Side-chain substitutions in a minibinder against a bacterial globin

The surface that the binder covered on its target, a bacterial globin, was formed mostly by helices and their connecting loops. It combined aliphatic and aromatic side chains with polar ones such as glutamine, serine and histidine.

The target sequence was MLTPRDLFLDSLERCAADEGFLPTFYRRFLASSREVRDKFRHTDFEQQNEMLLNSLRLVAAATAGAQRGLSELKERAKTHDRHHLNIRPQLYEFWRVAIVLTASEFDPLWSDTTEDAWNRILGTVIDHMVRHY

The 73-residue starting binder was MSEEELFEMMMEHLAEQIVNIVMNRYGEELMGGRSREEVREEVRKAVRKILEKMELSKEELVELIMYFMMFPQ

A model of the two together, with the target as the first chain:
Amino acid sequence: MLTPRDLFLDSLERCAADEGFLPTFYRRFLASSREVRDKFRHTDFEQQNEMLLNSLRLVAAATAGAQRGLSELKERAKTHDRHHLNIRPQLYEFWRVAIVLTASEFDPLWSDTTEDAWNRILGTVIDHMVRHY
Amino acid sequence: MSEEELFEMMMEHLAEQIVNIVMNRYGEELMGGRSREEVREEVRKAVRKILEKMELSKEELVELIMYFMMFPQ
């Protein structure tokens, strides 16, 4: 039986096998707003494509620590400087919608179960980041 | 993979994200007659020192990796 992490990673690798996946995602994400486009003014997209995939792989690998994260969140609340990120919550949602929709188009095995895995893995971190906005 | 190995991979990945941003934005200004590779290595060392001084948790590393992945600026 596959975990949400395993389902997410398998889906990600199926999507990434198609060279169109990341360009389609970025076209969609950058179209969502001018505020988003401004964040990419200096971006080398060839460099960014590989960085995005590796970032998602590492994040999925790390989410297995949710139990430890709850304990550490309590101990770190006073010293964490998350407010300097200053990203409007809507921009995280534009990102999530764009990547999940694009994955649904590129994963030949996409299902409700696959979609749930994407939303669980990404939502765990994004919801935390939004709560500390 | 051990948690320690994962943590170090995450630190290296975050450092690379930040180095790419700095070099894409400021690389030519920083060169001053040196090669791009020399400047990049100096930036990497500086970034690593800063990240190590921050004493980031695994959860904070995940958040920063996600932040720079989504909004590389």

All structures and binding effects described here were computed, and none was measured. The binder met the target through its first helix, third helix and C-terminal tail. Each step made substitutions in the best design so far and was compared with it.

The first step was Pro72Leu, at a tail proline resting against target Phe40 and Gln48. It was predicted to render the binder far less potent and was discarded. No reliable pose emerged, perhaps because the rigid proline ring had been shaping the tail.

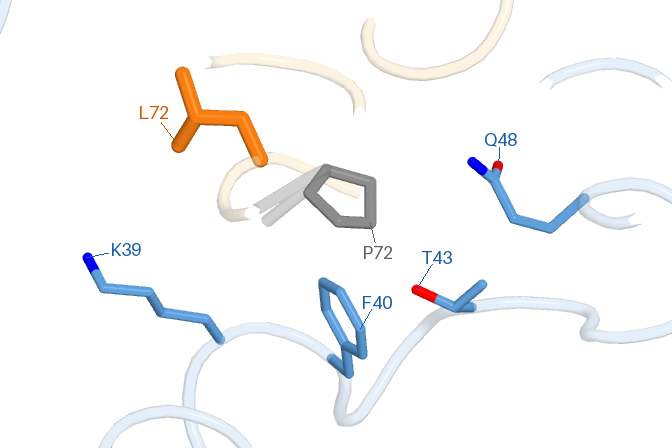
Pro72Leu near target Phe40 and Gln48, with the old side chain in gray, the new one in orange and target residues in blue. The close-ups each come from a single predicted structure, whose polar contacts are dashed; a bond that most other predictions lack is treated as absent in the text.

Next came Asn24Ser + Glu63Arg. Asn24, in the first helix, hydrogen-bonded to target Gln47, while Glu63, in the third, formed a salt bridge with target Arg82 and contacted His128 and Met129. The modelled effect was weaker binding, and the pair was dropped. Ser24 only grazed target His42, and Arg63 retained just Met129. Lost polar contacts at either site could have been responsible.

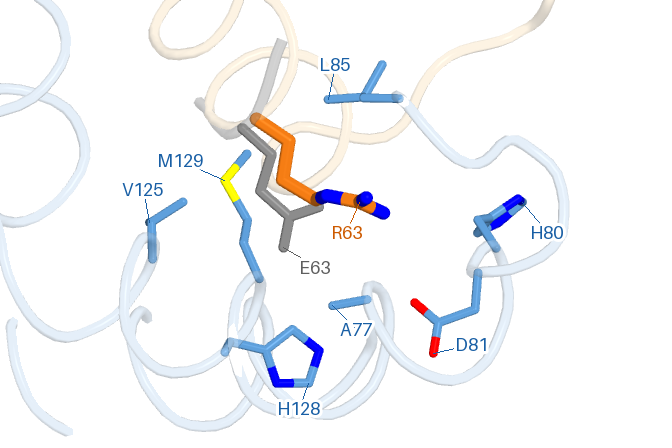
Glu63Arg near target His128 and Met129.

Glu60Tyr replaced a third-helix residue that brushed target Arg82. It likely tied on binding and was not kept. The tyrosine hydrogen-bonded to target His84, evidently without net benefit.

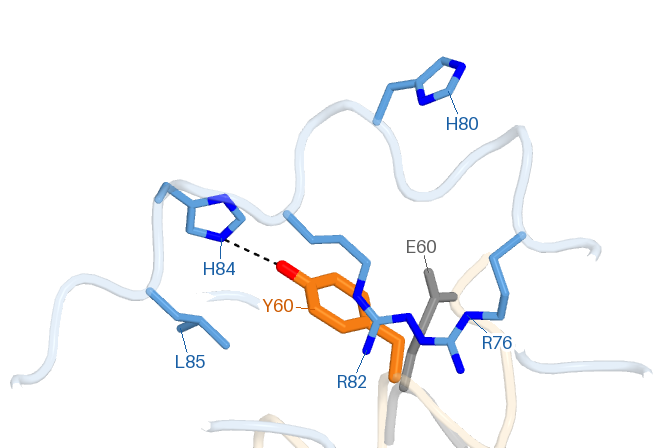
Glu60Tyr near target Arg82 and His84.

Ser57Glu altered a loop residue with no persistent target contact. Predicted potency was about equal, and serine stayed. The glutamate found no partner either.

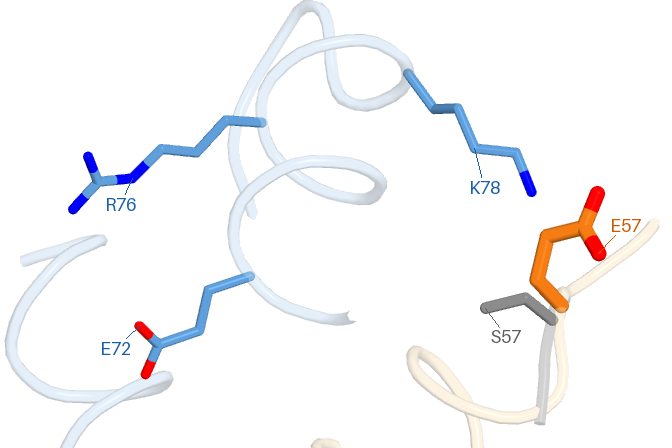
Ser57Glu near target Glu72, Arg76 and Lys78.

Glu59Lys + Met69Ala changed the third helix. Glu59 skimmed target Gly69, whereas Met69 lay against target Leu52, Ser55, Leu56 and Trp95. The pair strengthened computed binding and was carried forward. Lys59 had no stable contact at this stage, and Ala69 kept only the backbone hydrogen bond to target Gln48. Binder Met66, however, now reached target Leu56 and Trp95. The smaller residue may have made room for it, although neither substitution was tried alone.

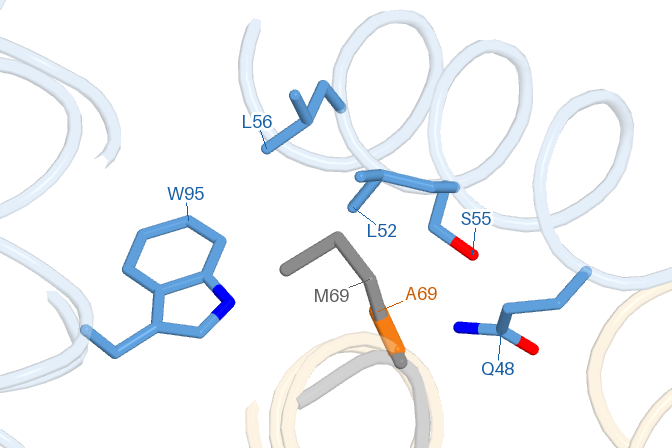
Met69Ala near target Leu52, Ser55, Leu56 and Trp95.

Leu6Phe + Gln17His followed in the first helix. Leu6 touched target Ala61 and Ala62, and Gln17 touched target Met51 and hydrogen-bonded to Ser55. The pair likely won on binding and was adopted. Phe6 extended to target Leu58, His17 preserved the glutamine's contacts, and binder His13 gained a hydrogen bond to the target's Ser55 backbone. Broader nonpolar coverage and an improved polar fit were both plausible causes.

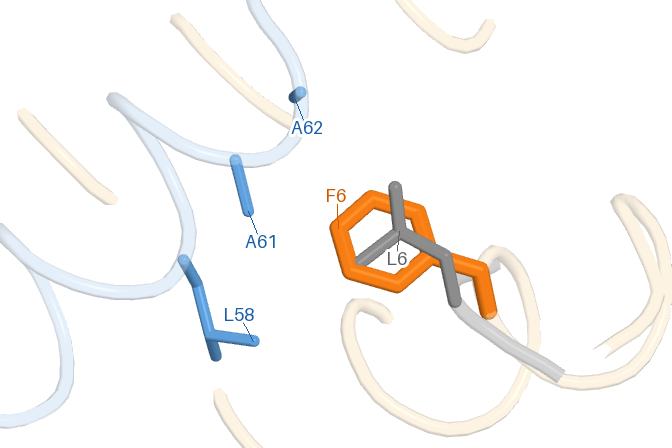
Leu6Phe near target Leu58, Ala61 and Ala62.

Leu64Ile + Phe68Asn involved third-helix residues in only marginal contact with target Leu85 and Gln48, respectively. Together they were predicted to make the binder much less potent, and they were rejected. The complex could not be placed with confidence. The original residues may have supported the binder's own fold, since isoleucine and asparagine both suit helices less well.

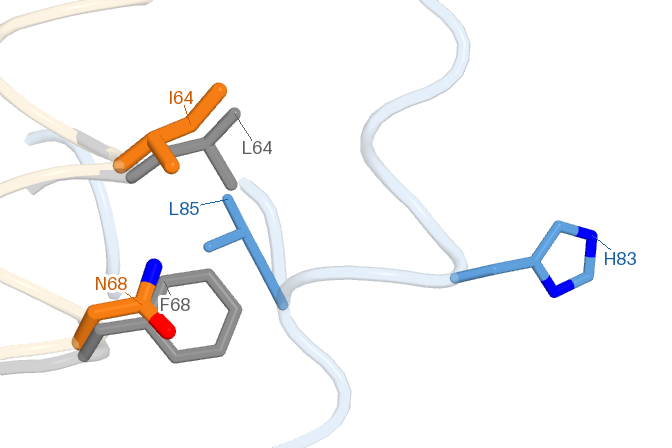
Leu64Ile + Phe68Asn near target His83 and Leu85.

In Phe6Gln + Glu55Tyr, the phenylalanine had covered target Leu58, Ala61 and Ala62, and the loop glutamate had grazed target Lys78. Modelled binding weakened, so neither was retained. Gln6 touched only Ala62, and Tyr55 brushed target Arg82. The loss was consistent with that patch preferring a large nonpolar partner, though position 55 might have contributed.

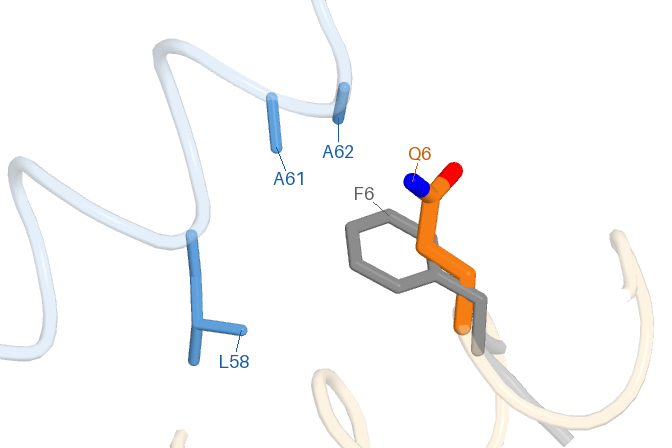
Phe6Gln near target Leu58, Ala61 and Ala62.

Asn20Val + Met66Glu replaced a first-helix hydrogen-bond partner of target Gln47 and a methionine set among target Leu56, Val59, Trp95, Val125 and Met129. The variant likely lost heavily on binding and was abandoned. It had no dependable pose. Burying a charge among nonpolar residues was probably costly, but valine also could not make the asparagine's hydrogen bond.

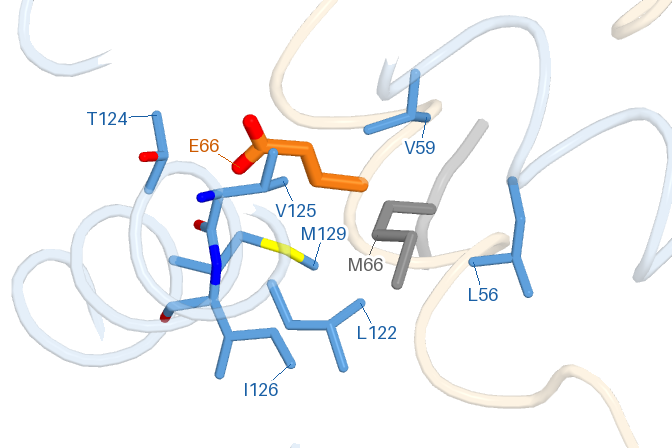
Met66Glu, laid onto the earlier design's pose, near target Leu56, Val59, Val125 and Met129.

Ser57Ala returned to the loop serine, which by then lightly touched target Glu75. It was predicted to render the binder more potent and was kept. Ala57 made no lasting target contact, and binder Gln73 lost its backbone hydrogen bond to target Lys39, so the contacts did not explain the gain.

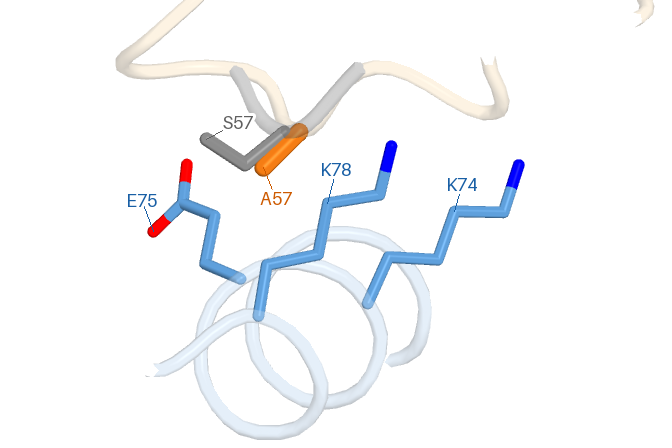
Ser57Ala near target Lys74, Glu75 and Lys78.

Glu3Leu + Pro72Leu combined a first-helix position lacking steady contacts with the proline beside target Phe40 and Gln48. Computed binding weakened greatly, and the pair was discarded. Again no credible pose was found. Because Pro72Leu alone had done the same, it was probably sufficient.

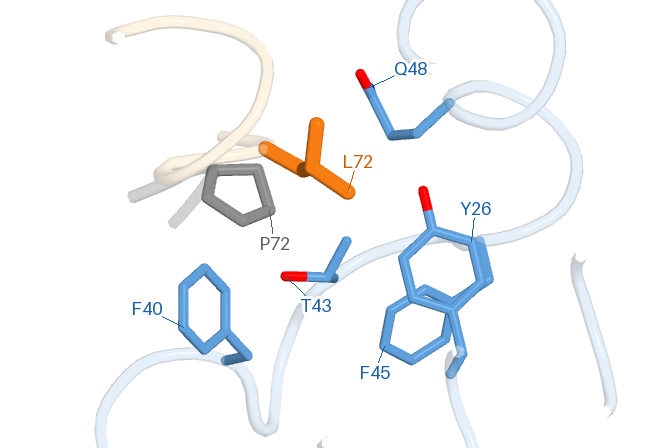
Pro72Leu near target Tyr26, Phe40 and Gln48.

Met9Ala + His17Met changed first-helix residues that met target Leu58 and target Met51 and Ser55, respectively. The pair likely lost on binding and was set aside. Ala9 no longer reached the target, while Met17 kept Met51 but lacked the hydrogen bond to Ser55. Either loss could have mattered.

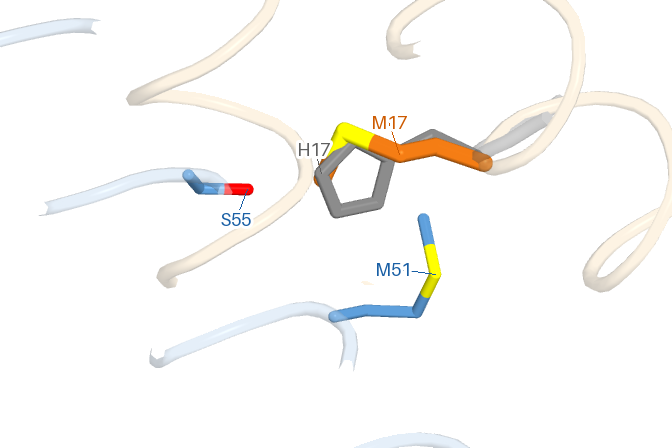
His17Met near target Met51 and Ser55.

Glu63Phe replaced a residue then hydrogen-bonded to target His128 and lying against Met129. Predicted potency hardly changed, and glutamate remained. The ring contacted target Leu85, His128 and Met129, so packing may have compensated for the hydrogen bond.

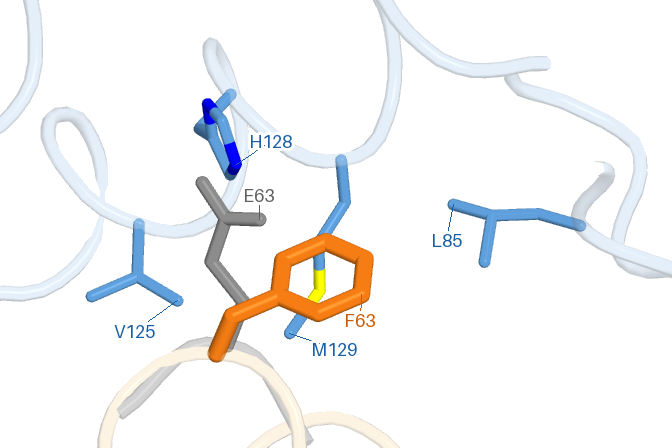
Glu63Phe near target Leu85, His128 and Met129.

Met54Ala + Met70Trp altered a second-helix residue with no regular target contact and a third-helix residue nestled against target Tyr92, Trp95, Ile126 and Met129. Modelled binding fell sharply, and the pair was rejected. Ala54 stayed clear of the target. Trp70 added target Val125, but binder Met66 lost Trp95 and Ile126. The bulky ring may have crowded its neighbour, although an effect of Ala54 on the fold could not be excluded.

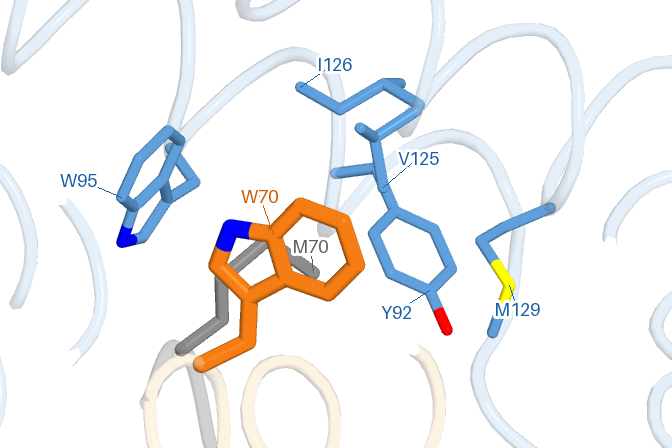
Met70Trp near target Tyr92, Trp95, Val125, Ile126 and Met129.

Met10Tyr enlarged a first-helix residue that just reached target Ala62. It likely lost by a wide margin on binding and was not kept. Tyr10 contacted target Leu58 and Ala62 and hydrogen-bonded to the Leu58 backbone. Yet binder Phe6 lost target Leu58 and Ala61, and binder His13 lost its bond to the Ser55 backbone, suggesting that tyrosine displaced more useful contacts than it supplied.

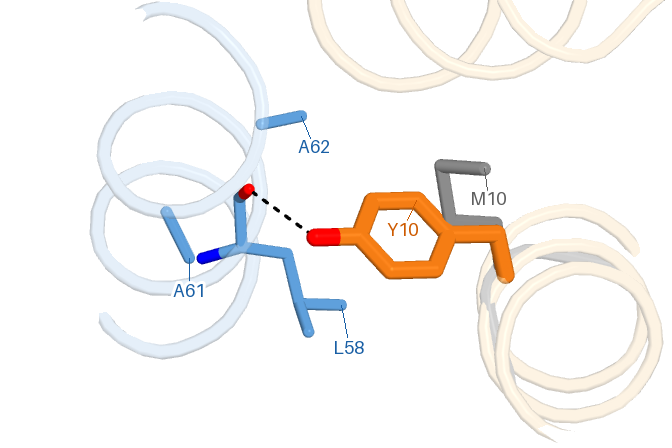
Met10Tyr near target Leu58, Ala61 and Ala62.

Met9Leu + Glu63Phe revisited the residues facing target Leu58 and target His128 and Met129. Predicted potency was about equal, and the pair was not adopted. The pose shifted, but both new side chains met the same partners as the old, suggesting some tolerance at both sites.

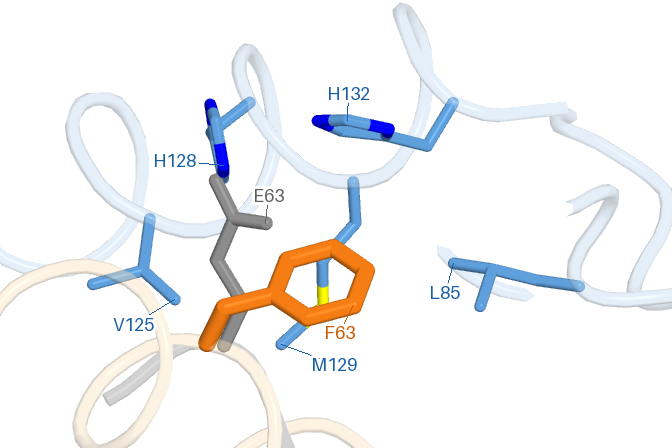
Glu63Phe near target Leu85, His128, Met129 and His132.

The best design overall carried Leu6Phe + Gln17His + Ser57Ala + Glu59Lys + Met69Ala. It was predicted to bind far better than the starting binder, with a confidently modelled interface in which Lys59 now hydrogen-bonded to target His128.

Its sequence was MSEEEFFEMMMEHLAEHIVNIVMNRYGEELMGGRSREEVREEVRKAVRKILEKMELAKKELVELIMYFAMFPQ

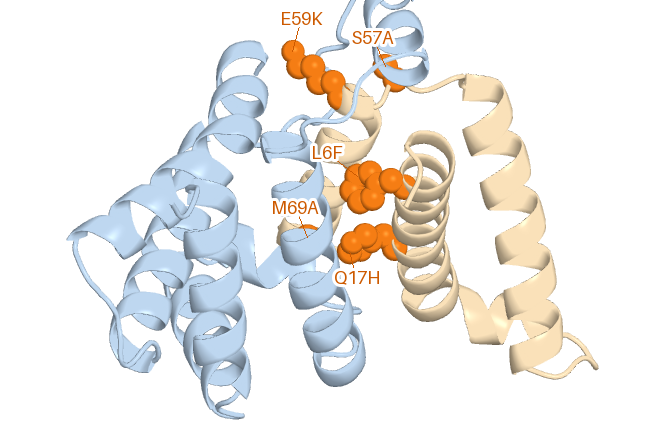
The final complex, with the target in pale blue, the binder in pale orange and side chains differing from the start as orange spheres.

The predictions favored flexible nonpolar side chains at binder positions 66 and 70, facing the target surface around Val59, Tyr92, Trp95 and Ile126, with a small residue at 69 beside them. They favored Pro72 against target Phe40. Binder Tyr67 and Phe71 also covered the region around target Ile87, but were never varied. Along the first helix, the preferred design placed an aromatic residue at 6 and an aliphatic one at 9 against target Leu58, with hydrogen-bonding side chains at 13 and 17 for target Ser55 and at 20 and 24 for target Gln47. Position 63 accepted glutamate or phenylalanine, and alanine was preferred at 57 for unclear reasons.

The clearest substitutions to avoid were leucine at 72 and tyrosine at 10. Evidence from pairs also argued against a charge at 66, tryptophan at 70, and replacing Leu64 and Phe68 together. Added contacts were no guarantee of better predicted binding, particularly when neighbouring residues lost theirs.